# Shaping a nanobody against an Entotheonella hydantoinase-family protein

The target is a hydantoinase A/oxoprolinase domain-containing protein from Entotheonella, and this sequence may cover just one domain.

Target: MPKIGPPTVTGGLRLDDAVVRTGRCLFRVGGALESFDTPFYAREKLPLEQPINGPAIILQTDTTTVVPPACRCTAHTDGNLIITLES

Starting nanobody: QVQLQESGGGTVQPGGSLKLSCSAAPERTVYIAAMGWFRQAPGQEREFVAGISRFEDETYYADSVKGRFTISRDNAMNAVYLQMNSVKAEDTAVYYCAAAVGLRRVRAEESYDYWGQGTQVTVSS

Co-folded model of the target and the binder:
């Protein structure tokens, strides 16, 4: 039977190595917009199965995922990104 | 999680020089966007001294230290340094290293997420 789903993605070792660039992004904090120096990560280089803290922009071929401040993002081996609120 | 450790504090004569170091030990899933130095003299509130951002390596200084202090970092933001030249008596304080995972207002304490325990700098004749 041919394999139909996407291939398992390979992650990186360190989050710092996933940075493509940085930029200033506006995020709402406590009812006000504030500018954050924000890392832009290559999705394929993210450490897998462990949460990373926002703010962050995650770049994929045709998709951009925004992780706000006070949120975390977990990149899974099946290709999914799960965003959760920081406790 | 980031653990910060300051070193290099000590006693120095007025007009002398001292270099502070701060090592960061971030977990592999942590990105540090900026690091800074704050200081607190007895009976005073903690104040901003200097900061450095990965964004275009921008550096920031309190007016009281401009021209005398220089902040620098290693390429991976695993260490930050404060070169203190032409020190004055008013530079006597506990110096704290701080790190931010997302930098907004570089001079504000609330912008920094992790703090070291501090190192004493004493300027005395």
């Amino acid at each position: 039977m041919p394999k139909i789903g996407p291939p398992t993605v390979t992650g990186g070792l360190r989050l710092d190595d996933a940075v493509v660039r940085t930029g200033r992004c506006l995020f709402r904090v406590g009812g006000a917009l504030e500018s954050f120096d924000t890392p832009f990560y290559a999705r394929e280089k993210l450490p897998l199965e462990q949460p990373i803290n926002g703010p962050a922009i995650i770049l994929q071929t045709d998709t951009t995922t925004v992780v706000p401040p006070a949120c975390r993002c977990t990149a899974h081996t099946d290709g999914n990104l799960i965003i959760t609120l920081e406790s | 999680q980031v653990q910060l450790q300051e070193s290099g504090g000590g006693t120095v004569q007025p007009g002398g020089s001292l270099k502070l170091s701060c090592s960061a030990a971030p977990e592999r899933t942590v990105y540090i966007a900026a690091m800074g130095w704050f200081r607190q003299a007895p009976g005073q509130e903690r104040e901003f001294v200097a900061g450095i951002s990965r964004f275009e390596d921008e550096t920031y200084y309190a007016d009281s230290v401009k021209g005398r202090f220089t902040i620098s970092r290693d390429n991976a933001m695993n260490a930050v340094y404060l070169q203190m030249n032409s020190v004055k008596a008013e530079d006597t304080a506990v110096y704290y290293c701080a790190a931010a995972v997302g930098l907004r207002r570089v001079r504000a304490e609330e912008s920094y997420d992790y703090w070291g325990q501090g190192t004493q700098v004493t300027v005395s004749s």

The site spans target strands at T22–R24 and E34–Y41, the G12–V19 stretch with its short helix, and the P47–P55 loop. Numbering is sequential along each chain, with no antibody scheme applied.

All structures and outcomes here are model predictions, untested by experiment. Each variant is built on and compared with the reference, the best design so far. Mutations are always in the nanobody.

## 1. T29V

Problem: What does T29V do in CDR1?

Solution: Predicted affinity falls sharply. Threonine rests against target P47 and Q50, whereas the valine variant has no reliable pose. The two side chains are similar in size, so the lost hydroxyl suggests this spot prefers polarity.

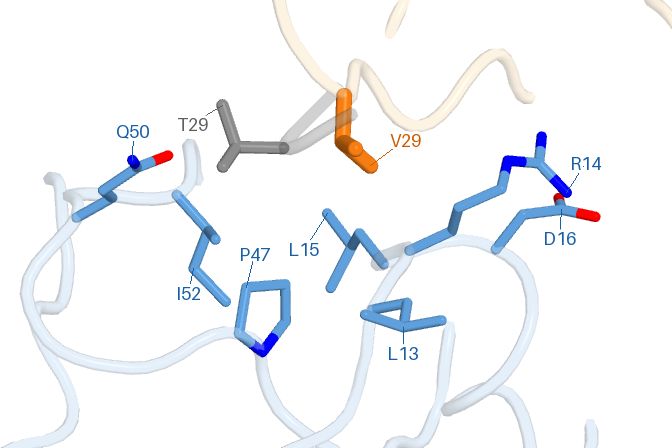
T29V overlaid on the earlier pose near target P47 and Q50, with the old side chain gray, the new one orange and target residues blue. Here and below, any dashes link polar atoms that lie close in one sampled model; a bond that most other predictions lack is treated as absent in the text.

## 2. R28V/G102L

Problem: How does R28V/G102L fare?

Solution: It ranks far lower and cannot be placed with confidence. In CDR1, R28 lies along target L13 and R14 and hydrogen-bonds to the L13 backbone, which a valine side chain cannot do. In CDR3, leucine adds bulk where G102 only grazes target F36, D37 and P55. Either could be responsible.

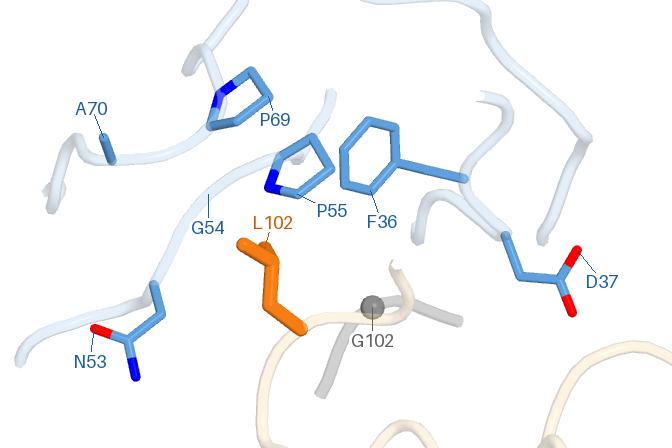
G102L near target F36, D37 and P55.

## 3. Y31W

Problem: What follows from Y31W in CDR1?

Solution: Predicted affinity falls steeply. Y31 nestles against the nonpolar target residues L15, V19 and P39, but no dependable pose emerges with tryptophan. Its larger ring system may not fit.

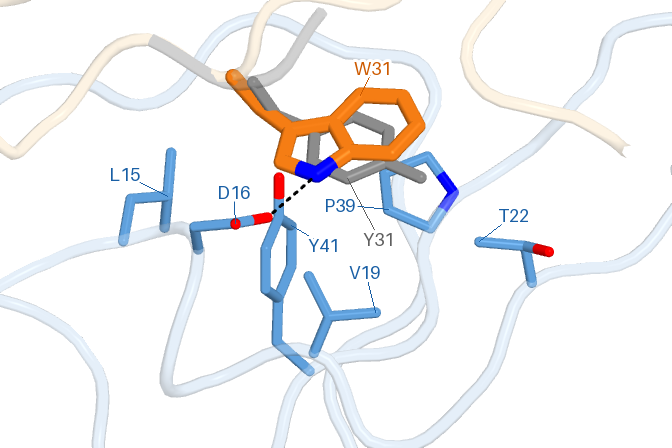
Y31W near target L15, V19 and P39.

## 4. Y60W/G102I

Problem: Where does Y60W/G102I rank?

Solution: It ranks much lower, with an uncertain pose. Y60 in CDR2 only brushes target R24, and G102 lightly meets target F36, D37 and P55. Both mutations add bulk, so crowding is plausible at either position.

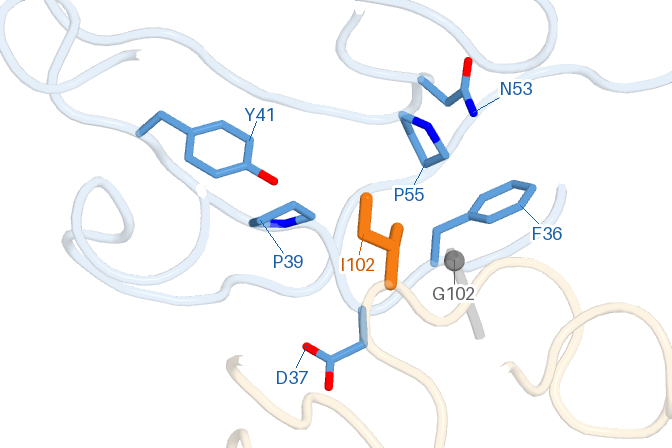
G102I near target F36, D37 and P55.

## 5. G102P

Problem: What is the effect of G102P?

Solution: Predicted affinity rises, and this variant becomes the reference. Glycine's faint contact gives way to a proline ring seated against target F36 and P55. Proline probably supplies compact nonpolar surface, and may also stiffen CDR3.

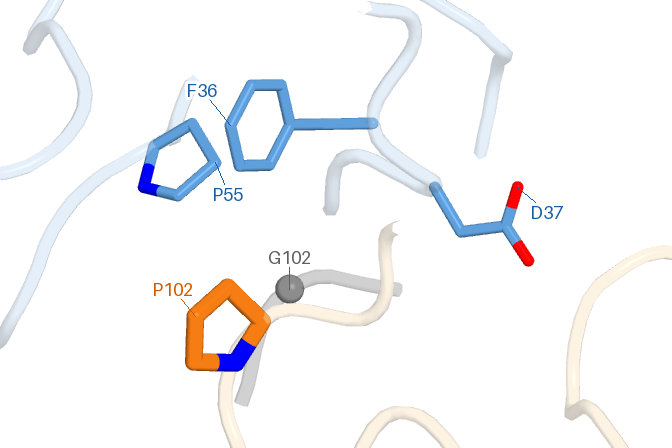
G102P beside target F36, D37 and P55.

## 6. T29N/R104N

Problem: How does T29N/R104N compare?

Solution: It ranks higher, and both mutations are carried forward. N29 leaves target P47, stays against Q50 and hydrogen-bonds to the P51 backbone, consistent with a polar preference. In CDR3, N104 trades arginine's salt bridge with target E34 for a hydrogen bond while keeping contact with F36. Nanobody R28 also reaches target Q50. Neither mutation can be credited separately.

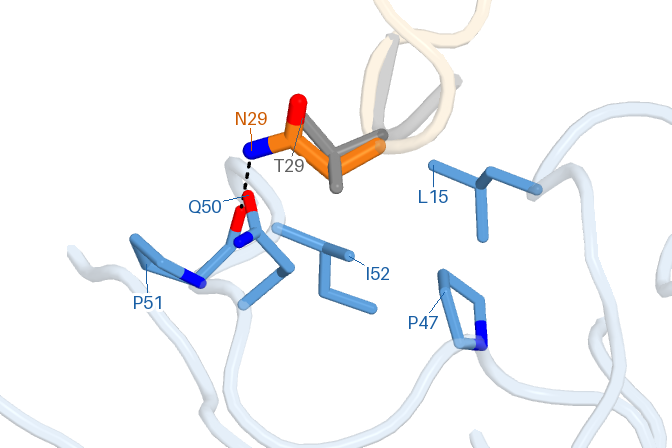
T29N near target P47, Q50 and P51.

## 7. N29T/S53W

Problem: What happens with N29T/S53W?

Solution: Predicted affinity falls heavily, and the pose becomes unreliable. The mutations remove the asparagine that bonds to the target P51 backbone and the CDR2 serine that bonds to target D37. Earlier designs accommodate T29, so bulky W53 is the likelier cause, though it is not tried alone.

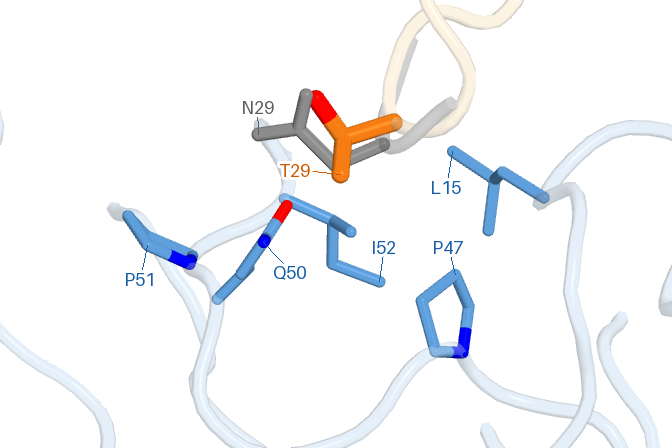
N29T near target Q50 and P51.

## 8. A33I/P102G

Problem: What comes of A33I/P102G?

Solution: This variant ranks far higher and becomes the reference. A33 in CDR1 scarcely reaches target D37, while isoleucine fits against T22, D37, T38 and P39. Restoring G102 loosens contact with target F36 and P55.

Nanobody Y31 gains target D16 and Y41, although R54 loses its salt bridge to D16 and F55 leaves T22. Since proline earlier outranks glycine at 102, the filled space at 33 probably explains the gain, but the pair is not separated.

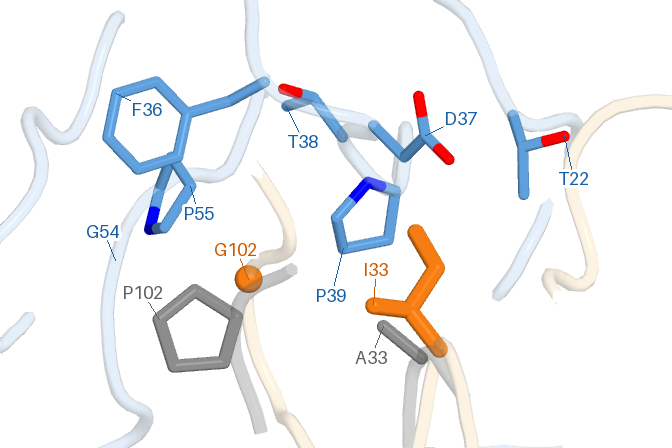
A33I/P102G among target T22, F36, D37, T38, P39 and P55.

## 9. Y31F

Problem: How does the design respond to Y31F?

Solution: Predicted affinity falls sharply. Phenylalanine keeps target L15, D16, V19 and P39 but loses Y41. The pose shifts, drawing nanobody I33 away from target T22 and P39, and F55 away from target R24. Given the tryptophan result too, tyrosine's shape and hydroxyl appear to help seat the nanobody.

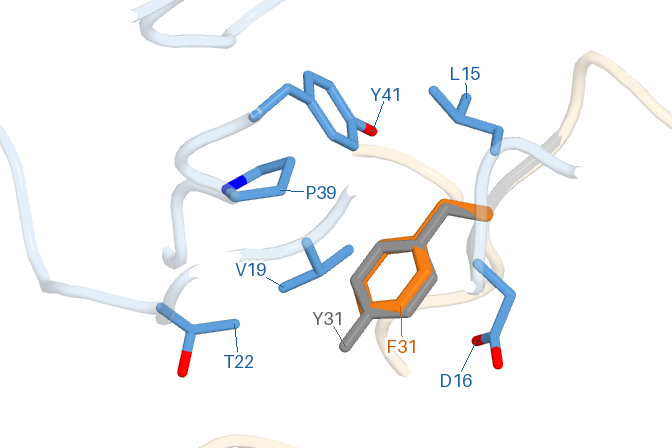
Y31F near target L15, D16, V19, P39 and Y41.

## 10. R54Y/N104Q

Problem: Where does R54Y/N104Q stand?

Solution: It ranks far lower, without a trustworthy pose. R54 in CDR2 now only skims target T22, while N104 bonds to target E34 and leans on F36. Tyrosine may fit poorly, or glutamine's extra carbon may misplace the amide, but the contacts do not settle which.

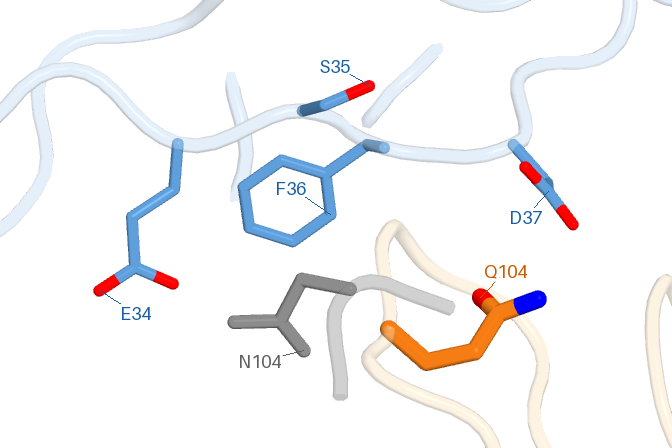
N104Q overlaid on the earlier pose near target E34 and F36.

## 11. S53G

Problem: What does S53G change?

Solution: Predicted affinity falls a long way, and no convincing pose remains. Glycine removes the hydroxyl that bonds to target D37 and may loosen CDR2. Together with the S53W variant, this suggests the position needs a small hydrogen-bond donor.

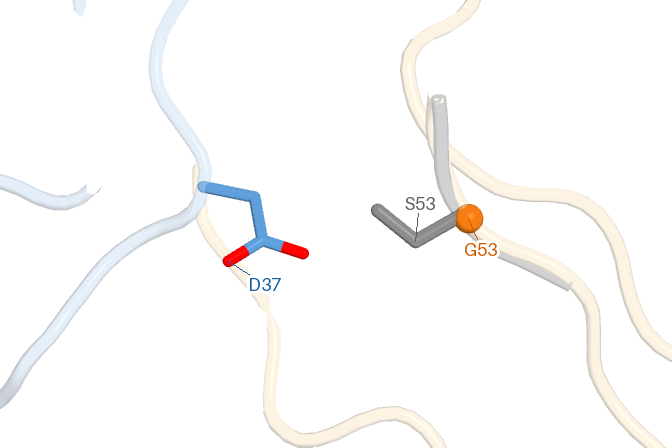
S53G overlaid on the earlier pose beside target D37.

## 12. Y31F/L103Y

Problem: How does Y31F/L103Y perform?

Solution: It ranks lower. F31 again loses target Y41. In CDR3, Y103 still lies against target D37, but a different hydrogen bond replaces leucine's backbone-to-backbone one. Nanobody F55 gains target T22 and V101 gains N53, while I33 loses T22, T38 and P39. The drop is smaller than with Y31F alone, so L103Y may partly compensate.

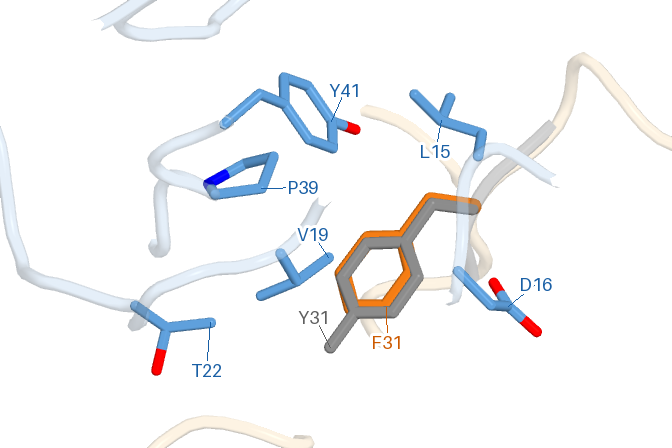
Y31F near target L15, P39 and Y41.

## 13. R28F/I33L

Problem: What results from R28F/I33L?

Solution: Predicted affinity falls steeply. F28 gains target P47 and keeps R14, Q50 and the backbone bond to L15, but loses arginine's hydrogen bonds to L13 and Q50. L33 retains only target D37 and P39. Nanobody Y31 also loses target Y41, and the bonds from S53 to target D37 and Y60 to target R24 disappear. Lost polar bonds and leucine's different branching may both contribute.

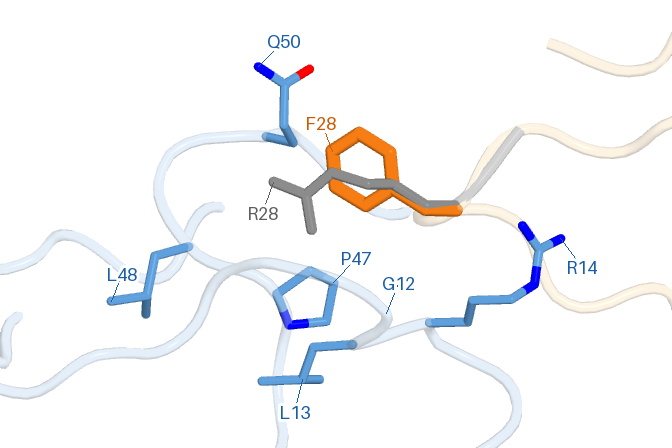
R28F near target L13, R14, P47 and Q50.

## 14. I33V/Y60G

Problem: What is the outcome of I33V/Y60G?

Solution: The variant ranks lower. The shorter V33 reaches only target P39, and G60 gives up tyrosine's hydrogen bond to target R24. Nanobody L103 no longer nestles against target D37, while E58 comes close to that like-charged residue. Looser packing and repulsion could each play a part.

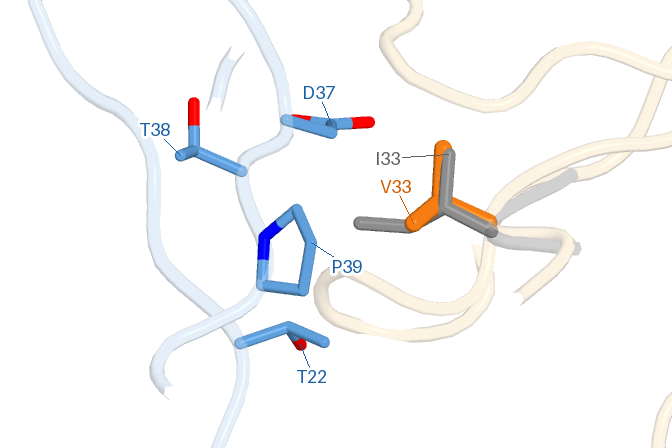
I33V near target T22, D37, T38 and P39.

## 15. I33P/Y60S

Problem: How does I33P/Y60S measure up?

Solution: Predicted affinity falls greatly, leaving the pose unresolved. Proline is unlikely to span target T22, D37, T38 and P39 as isoleucine does, and may distort CDR1. Serine keeps a hydroxyl but is probably too short to reach target R24. Their effects cannot be separated.

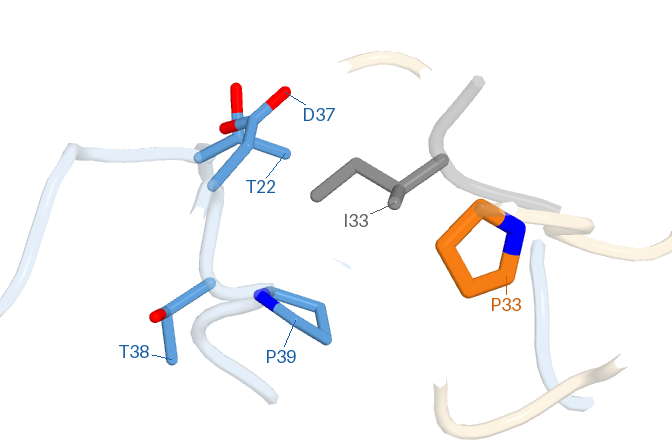
I33P near target T22, D37, T38 and P39.

## 16. G102M

Problem: What does G102M bring?

Solution: It ranks much lower. Where glycine makes only glancing contact, methionine presses against target F36, P55 and P69. However, nanobody R28 loses packing with target Q50, and I33 loses T22 and T38. A long side chain may prop the interface apart, which would fit the leucine and isoleucine variants and the tolerance of compact proline.

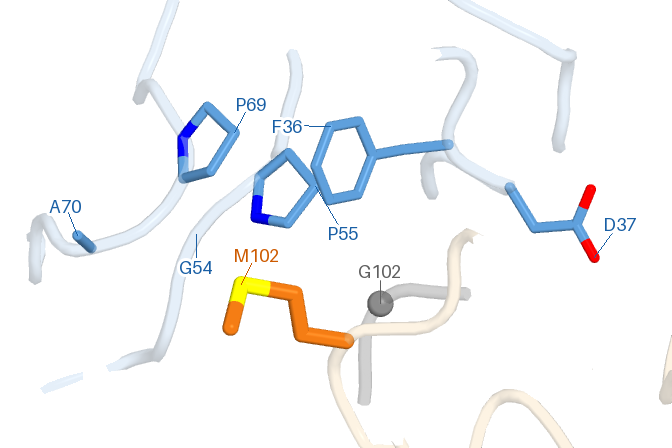
G102M near target F36, P55 and P69.

## 17. V30T/Y60P

Problem: Where does V30T/Y60P land?

Solution: Predicted affinity falls substantially. In CDR1, T30 only brushes target L15, as valine does. P60 makes no lasting target contact, and both the Y60 hydrogen bond and nanobody E58's salt bridge to target R24 vanish. Nanobody I33 and L103 also lose packing with target P39 and D37, respectively. Proline distorting CDR2 is plausible, though V30T may contribute.

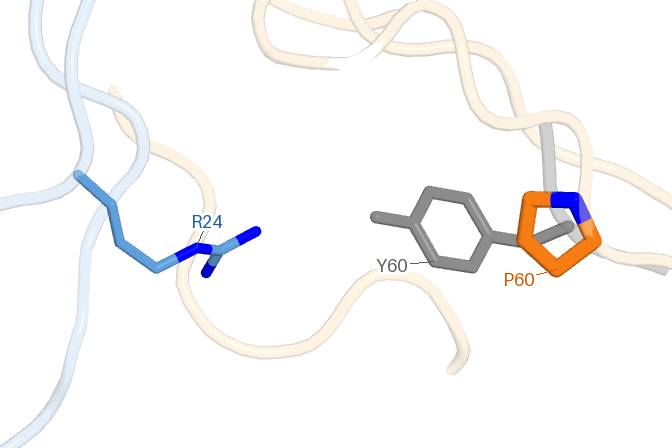
Y60P beside target R24.

## 18. Y31S/Y60I

Problem: What does Y31S/Y60I do?

Solution: It ranks far lower, with no credible pose. Serine removes the ring lying among target L15, D16, V19, P39 and Y41, and isoleucine's side chain cannot hydrogen-bond to target R24. Either loss might be enough.

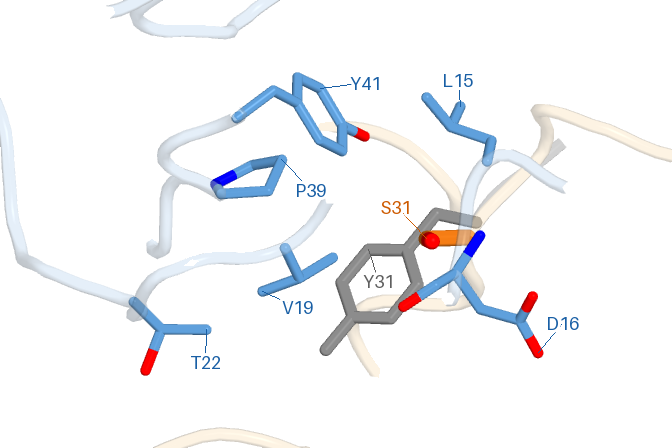
Y31S overlaid on the earlier pose near target L15, V19, P39 and Y41.

## The final design

The best design overall is variant 8, which differs from the start by T29N/A33I/R104N. It ranks far higher than the starting nanobody, and its interface is predicted with confidence.

Final nanobody: QVQLQESGGGTVQPGGSLKLSCSAAPERNVYIIAMGWFRQAPGQEREFVAGISRFEDETYYADSVKGRFTISRDNAMNAVYLQMNSVKAEDTAVYYCAAAVGLNRVRAEESYDYWGQGTQVTVSS

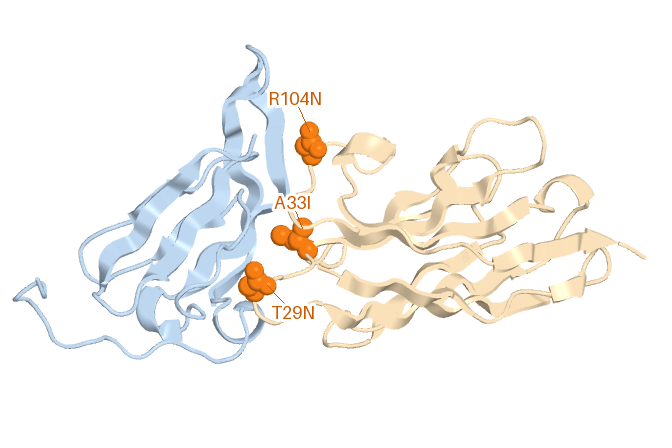
The whole final complex, with the target pale blue, the nanobody pale orange and side chains that differ from the start shown as orange spheres.

## What this target wants

In CDR1, the predictions favor tyrosine at 31, set among target L15, V19, P39 and Y41, and isoleucine at 33, filling the space by target T22 and D37–P39. Polar side chains complete this loop, with R28 bonding to target L13 and Q50, and N29 to the target P51 backbone.

In CDR2, they favor a small donor, S53, facing target D37, with F55, E58 and Y60 gathered around target R24. In CDR3, they favor glycine or possibly proline at 102, the backbone bond from L103 to target D37, and a short amide, N104, by target E34 and F36. Support for positions 28, 33, 60, 103 and 104 comes only from paired mutations.

The predictions argue against valine at 29, other aromatics at 31, loss of the serine at 53 and long side chains at 102. Added contacts tend not to pay when they come with a loss of packing around Y31 and I33.